# Nanobody design against the mutator MutT protein

The target is the mutator MutT protein from an unclassified Geomicrobium.

Target sequence: MKTRQMAVALINNQQGEYLFLKKRNDHDFLAGFYVPIGGHIRPEELINVKQACLREVYEETGLEQKDLHNVQYKYLLVRYVDDEIRLQYVFTMSTLGTPTSSEEGDLYWLTSEQLLTRRVTPPIKAMVEHFERDGKETNDMFVGTLGTGGWMQWSTLIDC

Starting nanobody, numbered sequentially: EVQLQESGGGLVQAGGSLRLSCAASGSTFSRKNSGWYRQAPGKQREVVAVIYIGGQTDYVDSVKGRFTISRDNAKNTVYLQMNSLKPEDTAVYYCNVFDNDISDKSEWGKGTLVTVSS

Predicted starting complex, target first:
Amino acid sequence: MKTRQMAVALINNQQGEYLFLKKRNDHDFLAGFYVPIGGHIRPEELINVKQACLREVYEETGLEQKDLHNVQYKYLLVRYVDDEIRLQYVFTMSTLGTPTSSEEGDLYWLTSEQLLTRRVTPPIKAMVEHFERDGKETNDMFVGTLGTGGWMQWSTLIDC
Amino acid sequence: EVQLQESGGGLVQAGGSLRLSCAASGSTFSRKNSGWYRQAPGKQREVVAVIYIGGQTDYVDSVKGRFTISRDNAKNTVYLQMNSLKPEDTAVYYCNVFDNDISDKSEWGKGTLVTVSS
Repeated sequence: MKTRQMAVALINNQQGEYLFLKKRNDHDFLAGFYVPIGGHIRPEELINVKQACLREVYEETGLEQKDLHNVQYKYLLVRYVDDEIRLQYVFTMSTLGTPTSSEEGDLYWLTSEQLLTRRVTPPIKAMVEHFERDGKETNDMFVGTLGTGGWMQWSTLIDC
Repeated sequence: EVQLQESGGGLVQAGGSLRLSCAASGSTFSRKNSGWYRQAPGKQREVVAVIYIGGQTDYVDSVKGRFTISRDNAKNTVYLQMNSLKPEDTAVYYCNVFDNDISDKSEWGKGTLVTVSS
């Protein structure tokens, strides 16, 4: 059984908008989708997944650690796909900085309402909805799993 | 490993209909998203329709109300019903299979040509 591990950054500006990347239409993966900032965690980064997340933020947006505030490990998304366990370590944060687009696609500041109408995968939409409704009002961490019907199921990590 | 085969393309007059099929072998569609993309001559490939694991669908604005994506998990097949075809729908249509997270690869078919004459 294989594992795949990704770091994801859910970045807000002062207006509460989320920084998303629109993948170019000619990309091999998620062409034309809006995705949050993130990428693969290197094997040597597994001891400190926060640093993997900050590296991805810098690589994809140019925002440095000094530009990022309230960095909080908020979600762990877990899925089983094609004999693989897929883990996404999600950190929430805010910035006053101005991000710079990468060659993967253009960067957009999107409201939660805009995200619900844009081409975003359902688990990410569900995570943003959960954050707006419940997650941002607490310091709790949450685990999200994708049920067989395609719905996200949430658990609070108690006793961390 | 998934192998994808599109079929159902052809020449049709404007206002007509076609149904595209994408058959998968190796893995099932039931735990993956599927999509139809198209590429017209001289243009970038664009998304046309997506069907997600849970059955939710999404369409580009130019085809809403005219095209319907569907999936038959028992047959490992994804369909695109294209009604009220217009000359601007002329393109090579590709299906793909992809996952929900940030990953490196999708599986793509070889494409099927749809030509809509006026």

All structures and binding outcomes here are computational estimates, not measurements.

## F98R and I102L

F98R with I102L gives a large predicted loss against the starting design, which remains the template. Binder Phe98 in CDR3 rests on target Leu30 and Phe33, and binder Ile102 on target Met6 and Gly38. The variant cannot be placed reliably, possibly because arginine brings charge to a hydrophobic patch.

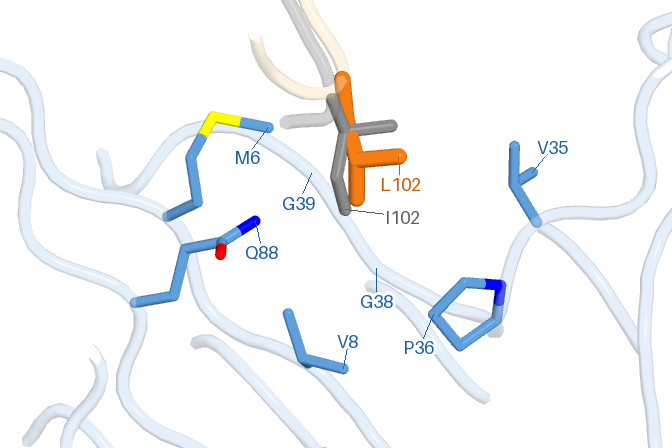
I102L near target Met6 and Gly38, with the old side chain gray, the new one orange and target residues blue. These views use one predicted model apiece and draw its polar contacts as dashes; only those that persist from model to model count as bonds in the text.

## V50F and Y52K

Predicted binding is sharply reduced by V50F and Y52K. Both original CDR2 residues contact target Phe33, and the tyrosine also meets target Pro122. No dependable complex emerges; phenylalanine may crowd the site while lysine removes a ring that suits it.

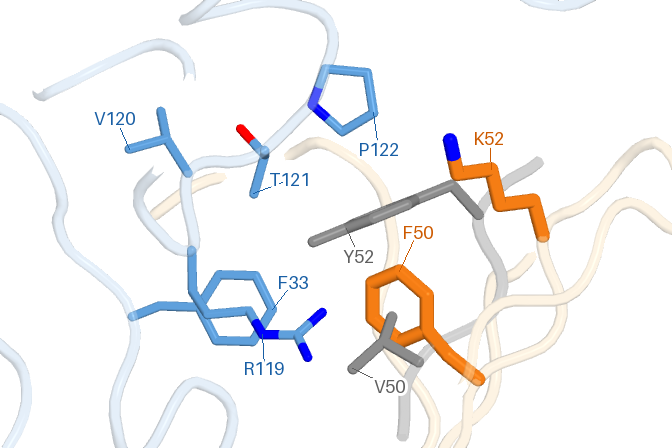
V50F and Y52K near target Phe33 and Pro122.

## D58E and I102G

D58E with I102G is predicted to weaken binding. Binder Asp58 in CDR2 forms a salt bridge with target Arg119, which the longer glutamate only brushes. Glycine gives up the isoleucine's packing, and framework packing against target Ala31 and Arg119 also disappears.

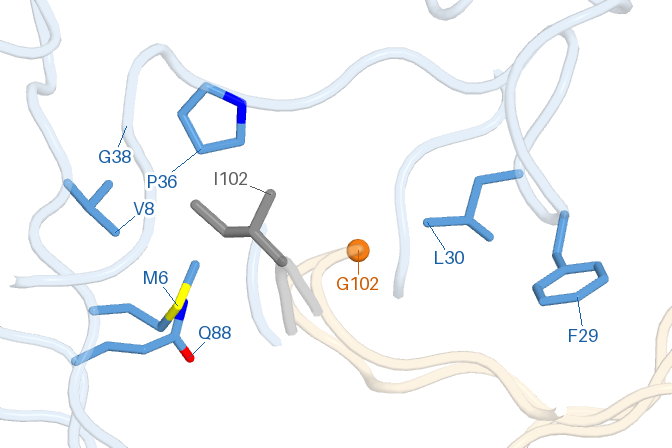
I102G near target Met6, Leu30 and Gly38.

## Y52G, D58E and S103T

With Y52G, D58E and S103T, the nanobody is far less likely to bind, by the model. The changes remove the CDR2 ring, lengthen the partner of target Arg119 and branch a CDR3 serine lying against target Phe29. The variant's placement is too uncertain to show which matters most.

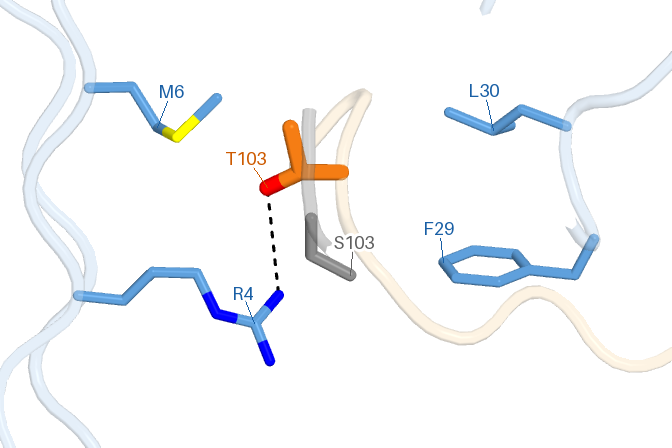
S103T near target Arg4 and Phe29.

## Y52L and D58G

The modelled interaction gets much weaker with Y52L and D58G, and no trustworthy arrangement results. Leucine may fit target Phe33 and Pro122 less well than a flat ring, and glycine cannot form a salt bridge with target Arg119.

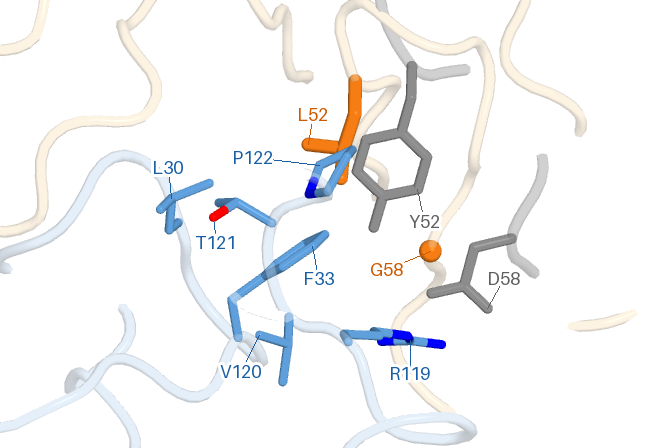
Y52L and D58G near target Phe33, Arg119 and Pro122.

## Y52D, D58S and I102T

Y52D, D58S and I102T bring a large predicted loss. Two packing side chains become smaller and more polar, and the acid facing target Arg119 becomes neutral. Lost hydrophobic contact and charge pairing are plausible causes, though there is no reliable structure to inspect.

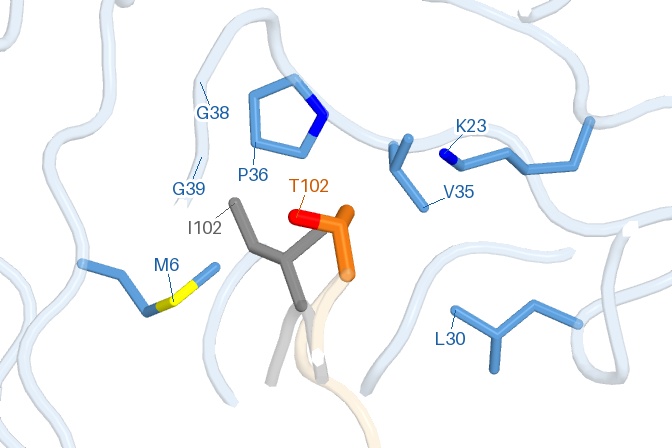
I102T near target Met6, Lys23 and Gly38.

## I102D and D104V

Predicted binding is greatly improved by I102D and D104V, and this variant becomes the template. In place of the isoleucine's contacts, binder Asp102 forms a salt bridge with target Lys23 and lies against target Phe29 and Leu30. Binder Val104 packs against target Arg4, which the old aspartate only grazed.

Nearby, binder Ser103 gains a backbone hydrogen bond to target Arg4, and binder Lys105 pairs with target Asp28. Moving the acid along CDR3 seems to seat this whole stretch better.

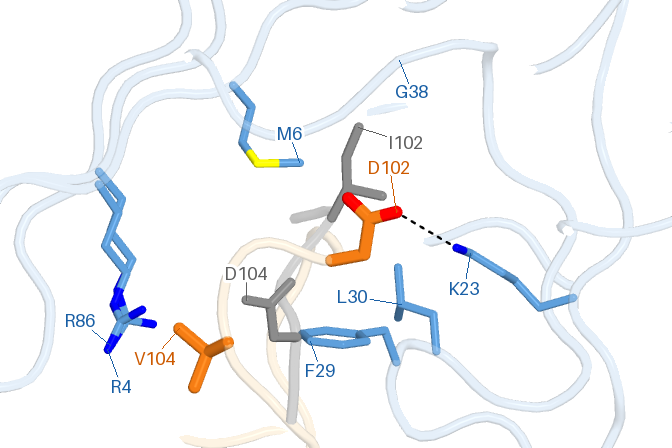
I102D and D104V near target Arg4, Lys23 and Phe29.

## Y52I and D99Y

Y52I with D99Y is predicted to weaken binding severely. In the template, binder Asp99 in CDR3 forms salt bridges with target Arg79 and Arg86. Tyrosine lacks that charge and isoleucine lacks the CDR2 ring, so either could explain why the variant finds no convincing fit.

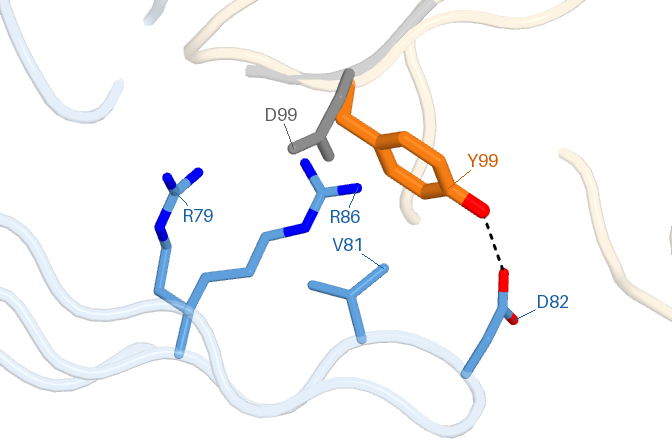
D99Y near target Arg79 and Arg86.

## T28I, D102G and V104D

T28I, D102G and V104D produce a predicted loss. Binder position 28 in CDR1 makes no consistent contact before or after. Glycine drops the salt bridge to target Lys23, while binder Asp104 pairs with target Arg4 and Arg86 but sits near the like charge of target Asp82. Binder Tyr37 also loses its hold on target Ala31. The new salt bridges apparently do not cover these costs.

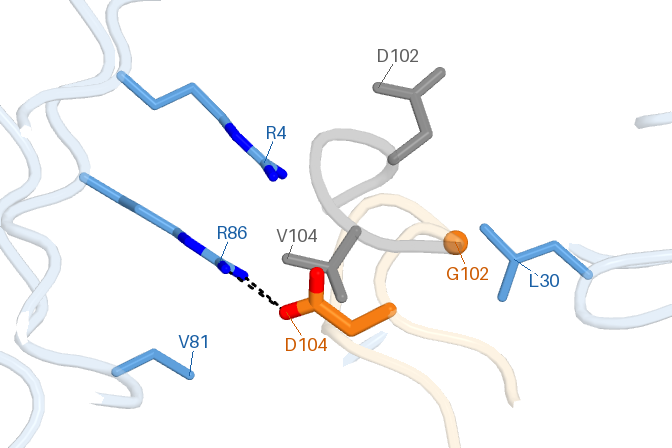
D102G and V104D near target Arg4, Leu30 and Arg86, with the old binder laid onto the new pose.

## Y52F, N100F and D102S

Y52F, N100F and D102S yield a predicted gain, and all three enter the template. Binder Phe52 keeps the contacts with target Phe33 and Pro122 and adds Thr121, suggesting that the hydroxyl is dispensable. Binder Phe100 trades a backbone hydrogen bond to target Thr121 for broader packing across target Arg79, Thr121 and Pro123.

Binder Ser102 loses the salt bridge and scarcely reaches target Lys23. Added aromatic packing may outweigh that, but the nanobody also shifts and rearranges its framework contacts.

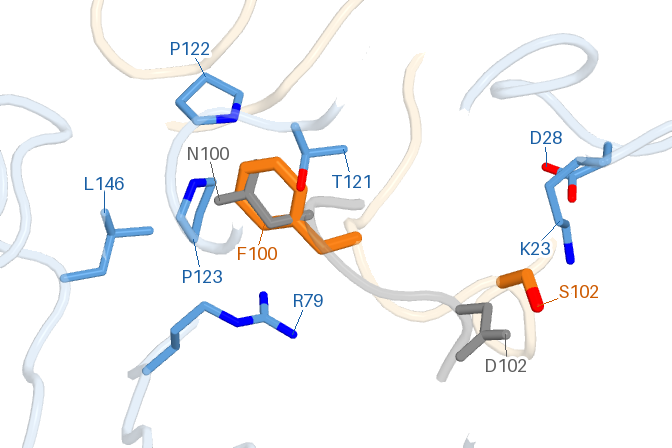
N100F and D102S near target Lys23, Arg79, Thr121 and Pro123.

## I53F and D101E

Predicted binding is essentially unchanged by I53F and D101E, so the template stays. Either residue at CDR2 position 53 touches target Leu146 and Gly150. Binder Glu101 exchanges a hydrogen bond to target His40 for one to Gln88, plus salt bridges with target Arg4, Arg79 and Arg86. Losses elsewhere, including binder Ser103's hydrogen bond to target Arg4, may offset this, but the contacts do not clearly explain the result.

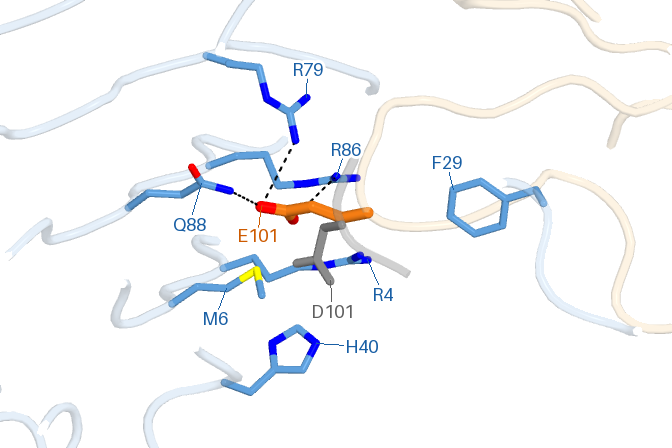
D101E near target Arg4, His40, Arg79 and Arg86.

## S102I and V104D

S102I and V104D, both returns to starting residues, make the modelled interaction much weaker. Isoleucine leans on target Lys23, and aspartate swaps packing against target Arg4 for a salt bridge with Arg86. Contacts from binder Ile53 to target Gly150 and binder Asp101 to target His40 vanish. Losing valine may matter, though these modest differences hardly explain so large a drop.

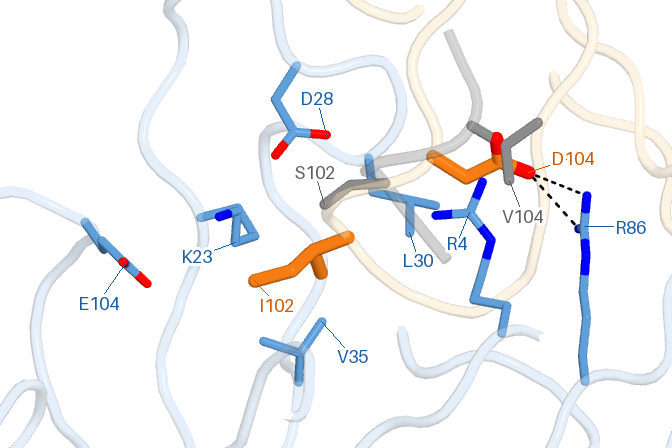
S102I and V104D near target Arg4, Lys23 and Arg86.

## S27T and D99E

A large predicted loss follows S27T and D99E, with no credible binding geometry. Binder Ser27 in CDR1 only skims target Asp82 in the template, whereas binder Asp99 bridges target Arg79 and Arg86. The longer acid is the likelier cause, since charge pairing depends on reach.

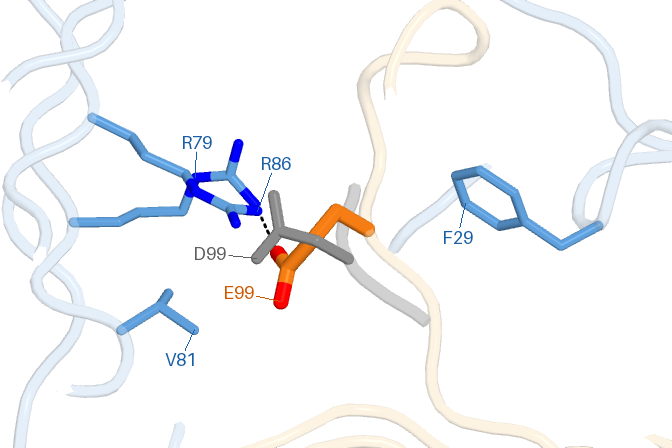
D99E near target Arg79, Val81 and Arg86.

## D101E and S103D

D101E with S103D is predicted to strengthen binding, and the variant becomes the template. Binder Glu101 gives up the hydrogen bond to target His40, stays against Met6 and forms salt bridges with target Arg79 and Arg86. Binder Asp103 hydrogen-bonds to target Arg4 and His40, as serine did, and adds a salt bridge to Arg4 and packing against Met6.

Both acids suit this arginine-rich surface. D101E brings no net gain alongside I53F, which points to Asp103 or the pair, although the nanobody also shifts.

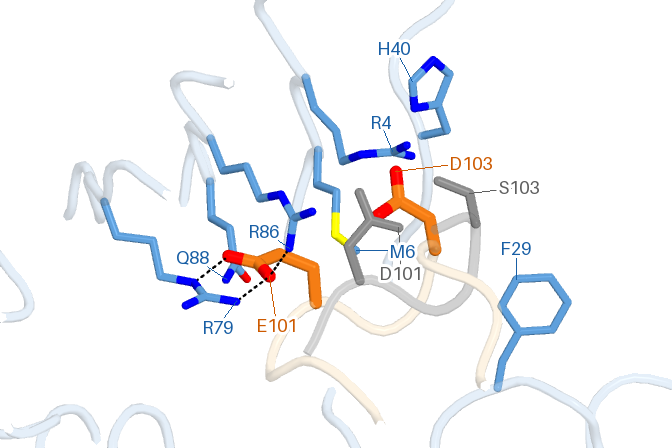
D101E and S103D near target Arg4, His40, Arg79 and Arg86.

## F52L and D58E

By the model, F52L and D58E leave the nanobody much less likely to bind. Its position is unresolved, but the changes remove the ring lying across target Phe33, Thr121 and Pro122 and lengthen the acid paired with Arg119. Preserving hydrophobicity and charge seems insufficient when shape differs.

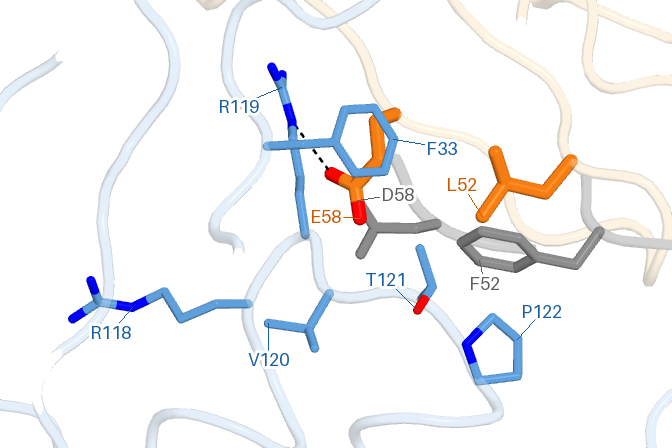
F52L and D58E near target Phe33, Arg119 and Pro122.

## F100R and D103H

F100R and D103H reduce predicted binding steeply and leave no dependable structure. Binder Phe100 contacts target Arg79, Thr121, Pro122, Pro123 and Leu146, so arginine would put positive charge beside another arginine and nonpolar groups. Histidine probably forfeits the salt bridge to target Arg4.

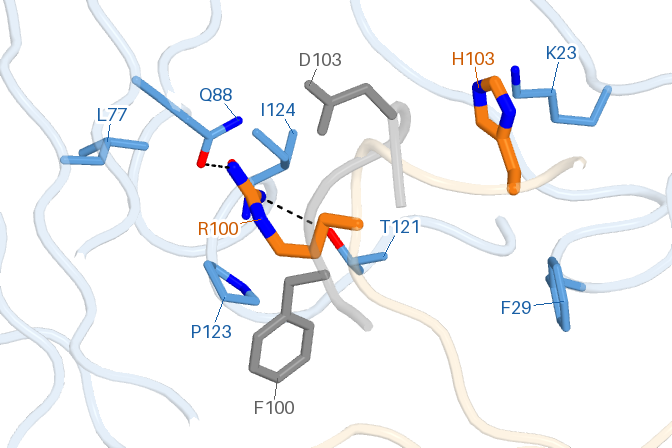
F100R and D103H near target Phe29, Thr121 and Pro123.

## F52W, I53W and D58N

F52W, I53W and D58N cause a large predicted loss, so the template stands. Tryptophan may overfill the site between target Phe33 and Pro122, a second replaces an isoleucine that only grazes target Arg79, and asparagine removes the charge facing target Arg119. The new contacts cannot be modelled reliably.

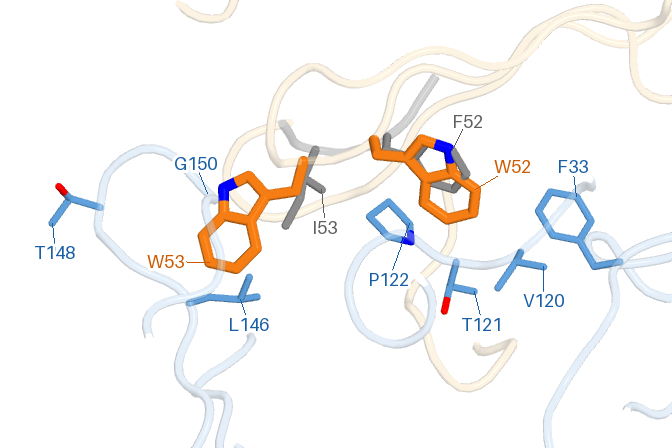
F52W and I53W near target Phe33, Pro122 and Leu146.

## Y52F, N100F, D101E, I102S, S103D and D104V together

The best design carries these six changes, with a large predicted gain over the start and a confidently modelled interface.

Final sequence: EVQLQESGGGLVQAGGSLRLSCAASGSTFSRKNSGWYRQAPGKQREVVAVIFIGGQTDYVDSVKGRFTISRDNAKNTVYLQMNSLKPEDTAVYYCNVFDFESDVKSEWGKGTLVTVSS

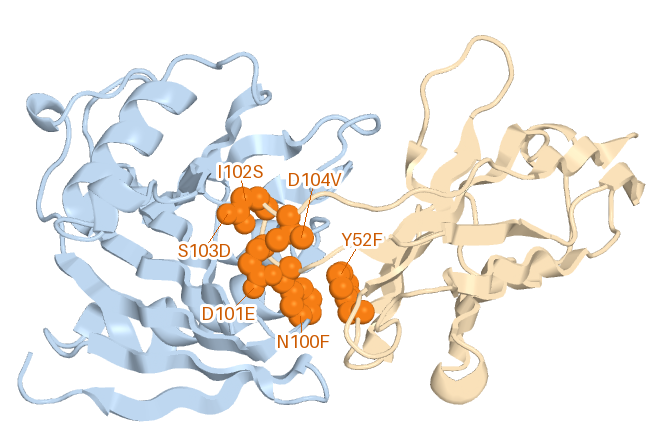
The final complex, with the target pale blue, the binder pale orange and side chains that differ from the start as orange spheres.

## What the predictions favor

Every variant combines changes, so preferences at single positions are inferences. In CDR3, the predictions favor acids facing the target's arginines: binder Asp99 and Glu101 at target Arg79 and Arg86, and binder Asp103 at target Arg4. Placement matters, since binder position 104 fares better with valine than with aspartate, even when the acid forms salt bridges. Aspartate and serine at binder position 102 both appear in predicted gains.

Aromatic rings carry much of the modelled packing: binder Phe98 on target Leu30 and Phe33, binder Phe100 along target Thr121 to Pro123, and phenylalanine or tyrosine at binder position 52, beside a compact Val50. Binder Asp58 holds target Arg119, while framework Tyr37 and Val47 meet target Ala31 and Arg119.

The predictions argue against other residues tried at binder position 52, any replacement of Asp58 or Asp99, even by glutamate, arginine at 98 or 100, glycine at 102 and a return to aspartate at 104.